Minibinder design against lasso peptide biosynthesis B2 protein

The target is lasso peptide biosynthesis B2 protein from an Acidobacteriota bacterium.

Target sequence: MKLTREDVVLIARMMPWRVVLPVAKRVIPLSTLVSVMALPRRFLERRPLREKRVASLAHRVSGLGARSPANCLERSLLAYRFLSEMGAGPRLVLGVRKQGATVEGHAWVEVDGRAMGEPAPQDLGYAPTTSFAASAPR

Starting binder sequence: MEADVYLNDDGNFVVIIIDDDGDEYIFIVTQDGELLEATTDDVDAVFRINDDGNLVVIVFYDQGHRALVVWIEYNPDTDELEYIADEFEF

The predicted pose of the binder on its target:
Amino acid sequence: MKLTREDVVLIARMMPWRVVLPVAKRVIPLSTLVSVMALPRRFLERRPLREKRVASLAHRVSGLGARSPANCLERSLLAYRFLSEMGAGPRLVLGVRKQGATVEGHAWVEVDGRAMGEPAPQDLGYAPTTSFAASAPR
Amino acid sequence: MEADVYLNDDGNFVVIIIDDDGDEYIFIVTQDGELLEATTDDVDAVFRINDDGNLVVIVFYDQGHRALVVWIEYNPDTDELEYIADEFEF
């Protein structure tokens, strides 16, 4: 994978949150955590290809050093943060699906109605339930 | 948290949720997913109809990090009601 200078700077900004998020999600109410993760918009113009790249990098960084697959909420929060900074207006979505006799939950980020950094979870049977939008003023 | 589900005489789902403290929450929901009645307004519950027409009830708790999911399947041809109640942590 070829990393640009912009990618390296972004990864460096993501790394503290990669370390903090597993703890923070256990002690901070979810709605508060989502609100804190949203960054003020830094870019005036949308960059759709860069937004896809940012989501991909967030997912890769979330998995670094993990003994198991990266937690879906943690990687979604990481993507949400840096997509919000880009003015992409990300939406963090929580969904559920039936798996035989059990239920599975999933978290993902949508930009312009499209899942970022992963195949559309609805195509895998997830029903969206709750969402949080980055562009809501408060 | 535990759940029980049955269909009442009006054709609406009665969803009973019992939390870990033993408190009961009762929701009456139409087959189209419309909430008709609830014993409380303070429970963070979501009612959705999935793409297959099944009612999915999600109750968020533990500061939003956990959910009880009740996935309801009703077969009007056989009048059979099945459901799965399971907890998930995000």

All structures here, and all judgments of whether a change strengthens, weakens or maintains binding, are computed rather than measured.

What does I84→V do in the binder's eighth strand? Predicted binding is about the same, so the starting design remains the running best. Isoleucine lies against target K98 and A101, and valine keeps both while also touching T102. Either branched, nonpolar side chain seems to fit.

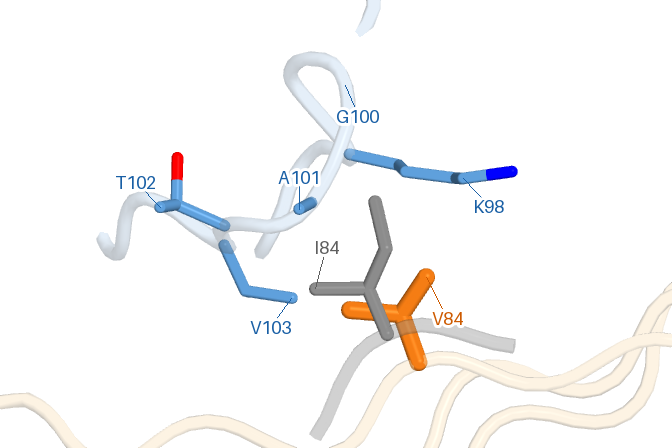
I84→V beside target K98, A101 and T102, with the old side chain gray, the new one orange and target residues blue. Dashes in these pictures mark polar contacts in a single prediction; a bond that most other predictions lack is treated as absent in the text.

How does the binder fare with W71→Q in strand seven and F90→Q at its C-terminus? The pair underperforms in silico and is dropped. W71 had covered target V96, R97 and K98, while F90 touched L94 and made a backbone hydrogen bond to K25. The variant cannot be placed reliably on the target. Losing aromatic surface is a plausible cause, but this step cannot apportion the blame.

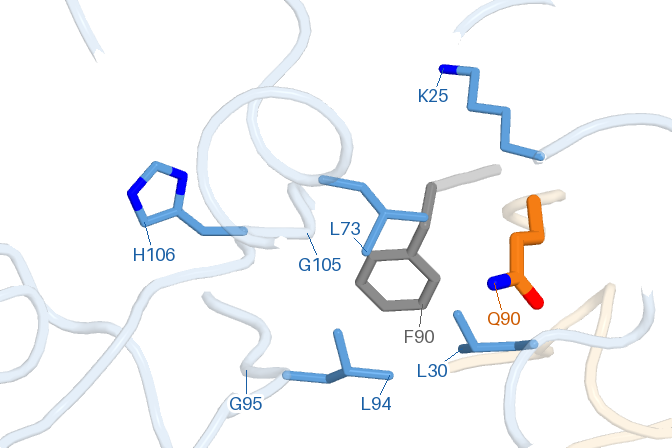
F90→Q near target K25, L73 and L94, with the variant overlaid on the earlier design's pose.

What if I84→V is combined with the loop replacement Q63→N? The combination comes out ahead in the prediction and becomes the running best. Like glutamine, asparagine touches target P29 and shares a backbone hydrogen bond with L30. V84 again adds target T102, and the binder's F88 and F90 gain V96 and H106, respectively. Since I84→V alone was neutral, the shorter amide probably matters, although its unchanged contacts do not show why.

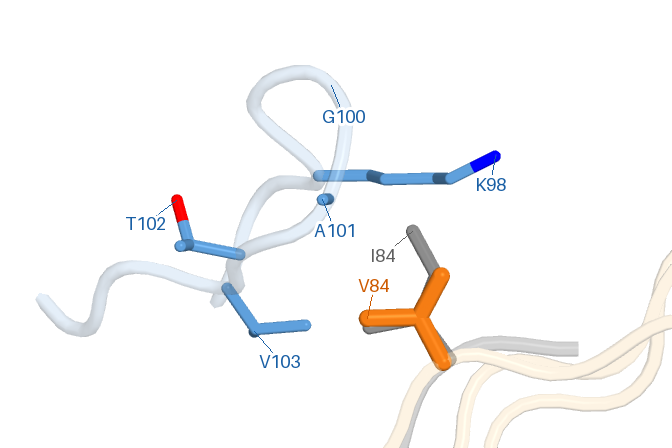
I84→V with target K98, A101 and T102.

What follows from H65→W in the same loop? It is expected to enhance affinity and is carried forward. Histidine had touched target K25 and L30 and hydrogen-bonded to the backbone of K25 and I28. Tryptophan gives up those bonds and rests against K25 and R26, while the binder's N63 gains a hydrogen bond to the R26 backbone. A broad ring may suit the long hydrocarbon stems and positive tips of lysine and arginine.

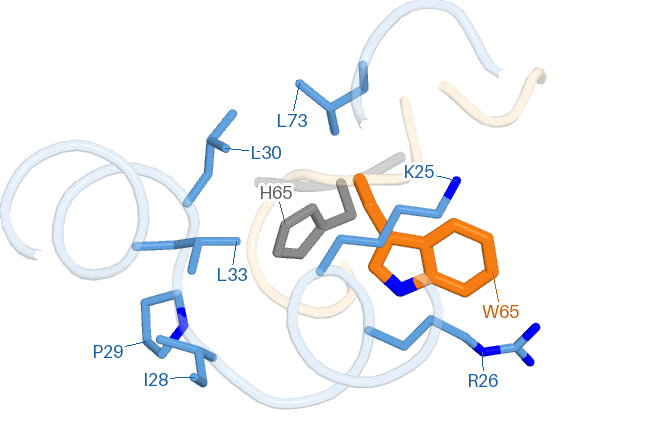
H65→W among target K25, R26, I28 and L30.

What happens when W65→H accompanies D86→E in strand eight? This variant comes out behind in the prediction and is set aside. Histidine keeps target K25 but loses R26. Glutamate still touches target T102 and V103 but lacks aspartate's hydrogen bond to the V103 backbone. A salt bridge from binder E89 to target R26 does not compensate. Reversing the previous step probably contributes, leaving the effect of D86→E uncertain.

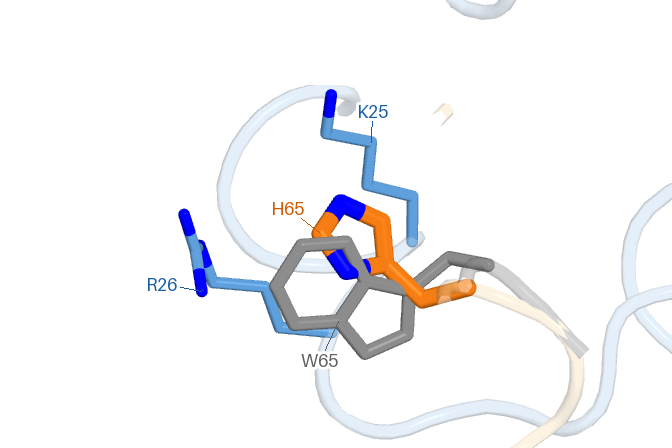
W65→H next to target K25 and R26.

How does W65→D compare with the running best? It underperforms in silico by a wide margin, so tryptophan stays. Aspartate hardly reaches target K25 and R26, and the binder's N63 trades contact with P29 for R26. A negative charge might seem a natural partner for these basic residues, but it apparently cannot replace the ring's coverage.

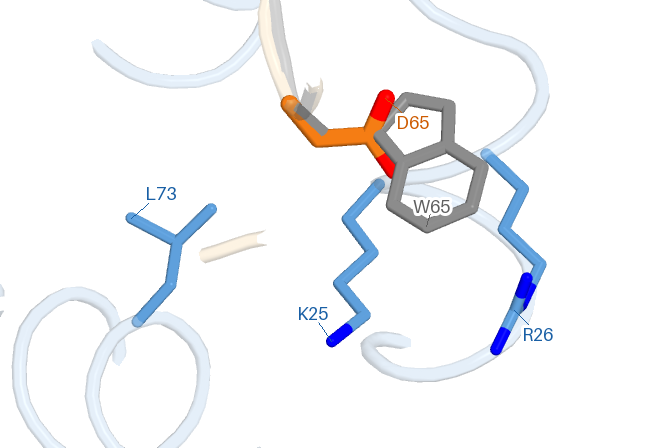
W65→D near target K25, R26 and L73.

What comes of I58→V in strand six together with F88→Q in strand eight? The pair outperforms the running best in silico, and both replacements are kept. Valine preserves the contact with target T129. Glutamine gives up phenylalanine's contacts with target V96 and V103, keeps E104 and G105, and hydrogen-bonds to the G105 backbone. The binder's V69 picks up V96. An amide may suit the exposed backbone of this target strand, though neither replacement can be credited alone.

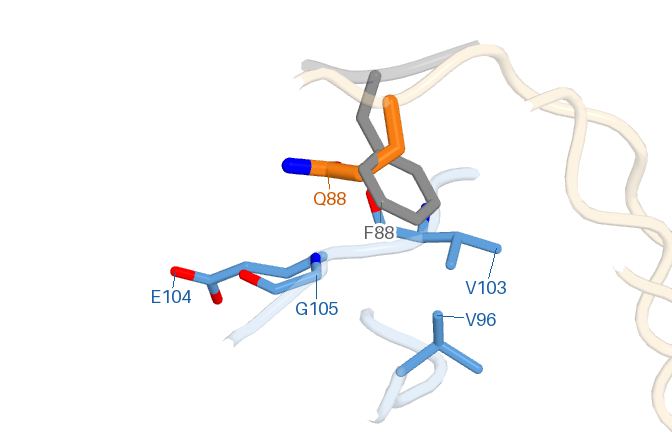
F88→Q alongside target V96, V103, E104 and G105.

What is the effect of V84→H? It is expected to reduce affinity sharply, and valine is retained. Histidine touches and hydrogen-bonds to target K98 but loses A101 and T102, while the binder's D86 loses its close fit against T102 and V103. The polar ring seems to unsettle a site that accepts both valine and isoleucine.

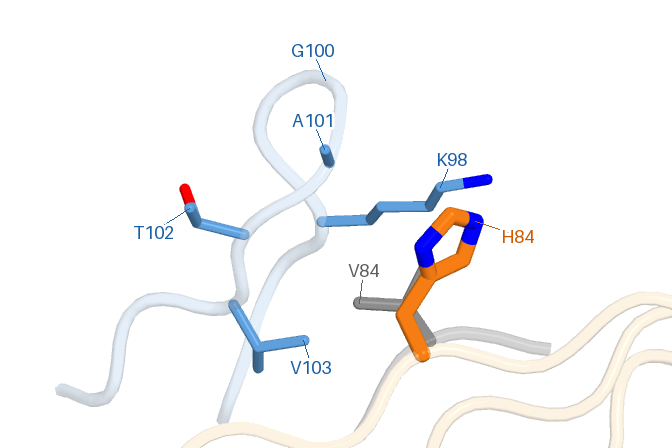
V84→H with target K98, A101, T102 and V103.

Where do R48→N in strand five and D86→A leave the design? They leave it roughly level in the prediction, and neither is adopted. Asparagine keeps arginine's hydrogen bond to the backbone of target T129, with less surface contact. Alanine only grazes target T102 and V103 and loses the bond to V103. Neither original side chain appears essential, unless the effects offset each other.

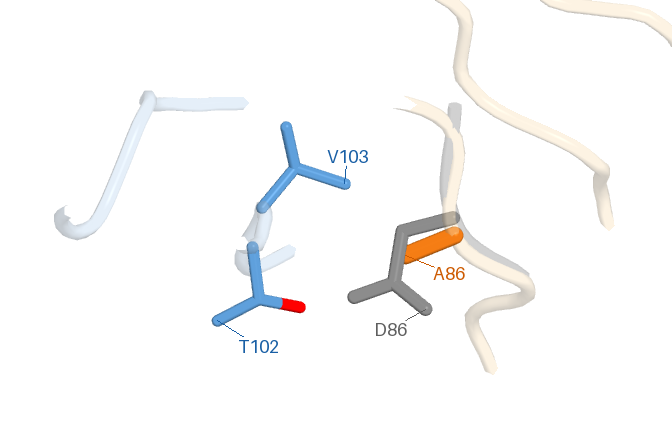
D86→A beside target T102 and V103.

What does the loop replacement N63→D do? It comes out behind in the prediction and is discarded. Asparagine had touched target I28 and P29 and hydrogen-bonded to the R26 backbone, whereas aspartate retains only the backbone bond with L30. The binder's D86 also loses target T102 and V103. The two side chains have nearly the same shape, so the loss of asparagine's hydrogen-bond donor is a likely explanation.

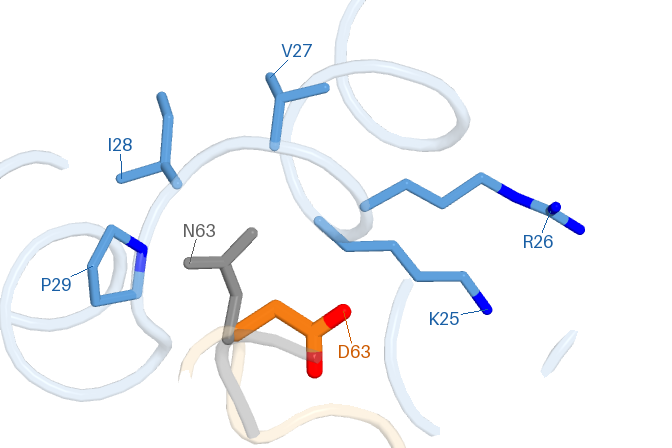
N63→D near target R26, I28 and P29.

How do Q88→A and F90→L perform together? They underperform in silico, leaving the running best unchanged. Alanine loses glutamine's contact with target E104 and its bond to G105. F90 had nestled among target L73, L94, G105 and H106, with backbone hydrogen bonds to K25 and N71, but leucine keeps only G105. The binder's F60 also loses L94. Either smaller side chain could be responsible.

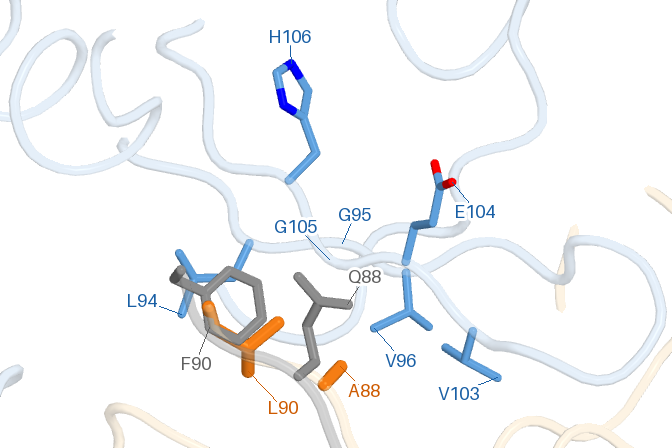
Q88→A and F90→L with target L94, E104, G105 and H106.

What about W65→E? Predicted binding falls steeply, and the replacement is rejected. Glutamate reaches target R26 but loses K25, and the binder's F90 loses target L73 and H106. With histidine and aspartate also trailing tryptophan, this position seems to reward a large aromatic surface more than an opposite charge.

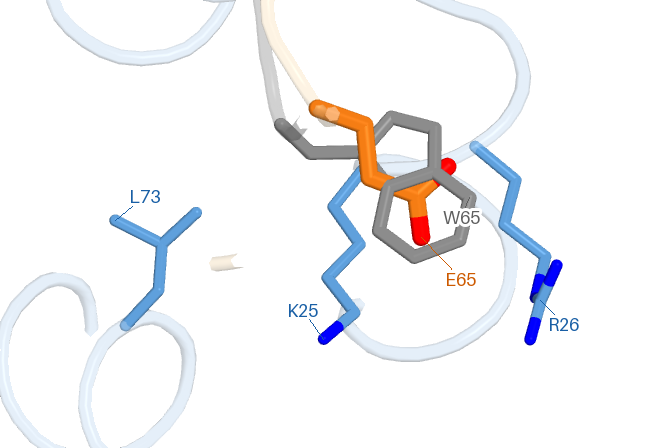
W65→E near target K25, R26 and L73.

How does V46→T in strand five affect the binder? The prediction shows little difference, so valine stays. Valine touches target T129, while the similarly shaped but more polar threonine only brushes T129 and T130. The binder's R48 also loosens against T129. These contacts appear to contribute little.

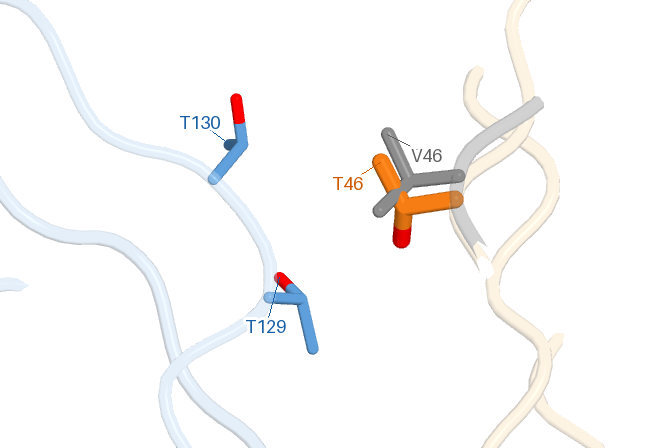
V46→T beside target T129 and T130.

What results from V56→I in strand six? The variant comes out ahead in the prediction and becomes the running best. Valine had scarcely met target V96 and T129, whereas isoleucine sits against V96. Its extra carbon plausibly closes a small hydrophobic gap, even though the binder's V46 loses contact with T129.

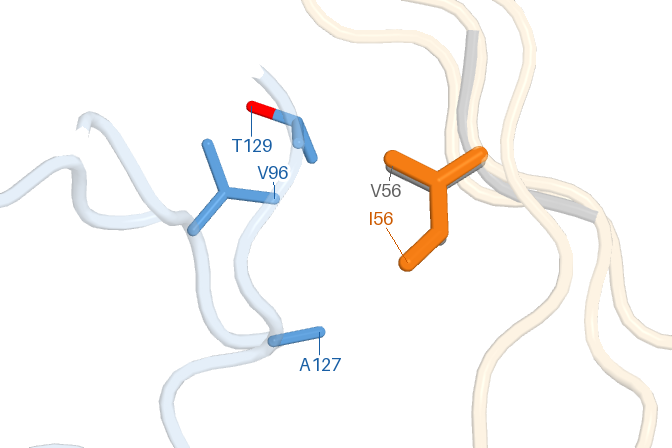
V56→I with target V96, A127 and T129.

How does N63→I fare? It is expected to reduce affinity, so asparagine remains. Isoleucine touches target R26, I28 and P29, but the hydrogen bonds to the R26 and L30 backbones disappear. Farther away, binder I56 loses target V96 and binder D86 loses its bond to V103. As with aspartate, staying near the target seems insufficient without the amide's hydrogen bonding.

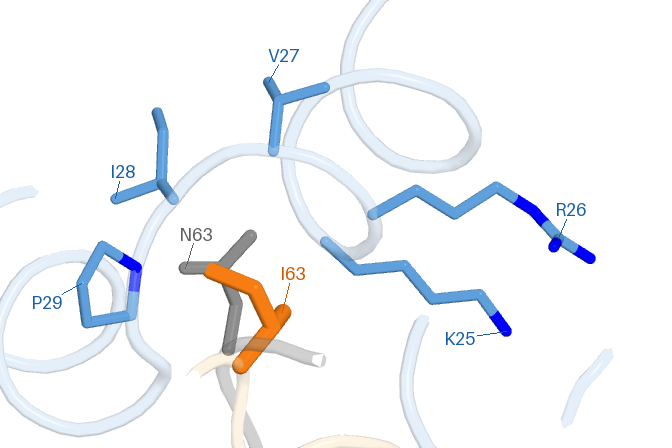
N63→I against target R26, I28 and P29.

What does F90→Q do on its own? It comes out far behind in the prediction and is not kept. Phenylalanine had filled the site formed by target L73, L94, G105 and H106, and with glutamine no dependable binding arrangement emerges. The ring probably anchors the binder's end, and its loss may account for much of the earlier result with W71→Q.

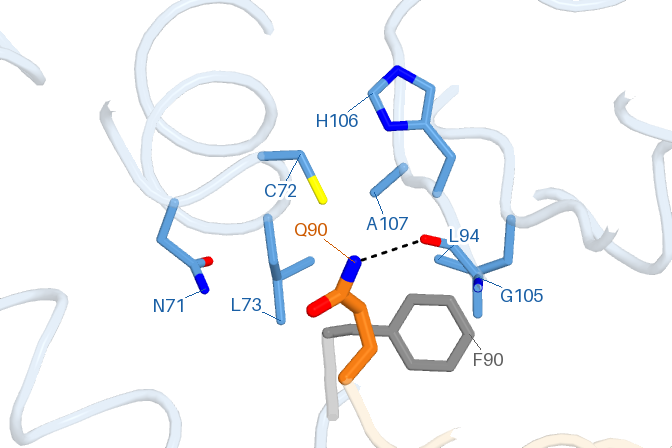
F90→Q among target N71, L73, L94, G105 and H106.

The overall best design carries V56→I, I58→V, Q63→N, H65→W, I84→V and F88→Q. It far outperforms the starting design in silico, and its interface is predicted with confidence.

Final binder sequence: MEADVYLNDDGNFVVIIIDDDGDEYIFIVTQDGELLEATTDDVDAVFRINDDGNLIVVVFYDNGWRALVVWIEYNPDTDELEYVADEQEF

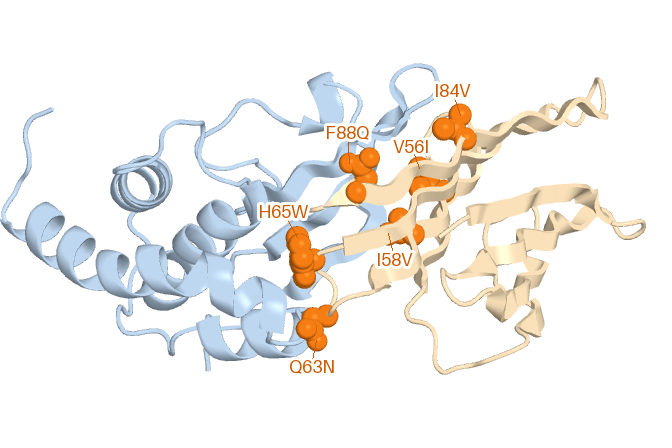
The whole final complex, with the target pale blue, the binder pale orange and side chains that differ from the start as orange spheres.

Against this target, the predictions favor aromatic side chains at two binder positions: phenylalanine at 90, among target L73, L94 and H106, and tryptophan at 65, across target K25 and R26. They also favor asparagine at 63, bonding to the target backbone, isoleucine at 56, reaching target V96, and valine or isoleucine at 84, beside target A101. Binder V58 and Q88 are supported only as a pair. Binder F60, V69, W71 and E73 complete the modelled interface around target L94, V96 and K98, the last through a salt bridge, but none was varied alone. Positions 46, 48 and 86 look more tolerant. The replacements with the largest predicted cost, and so the clearest to avoid, are an acidic residue at 65, histidine at 84 and glutamine at 90, followed by aspartate or isoleucine at 63.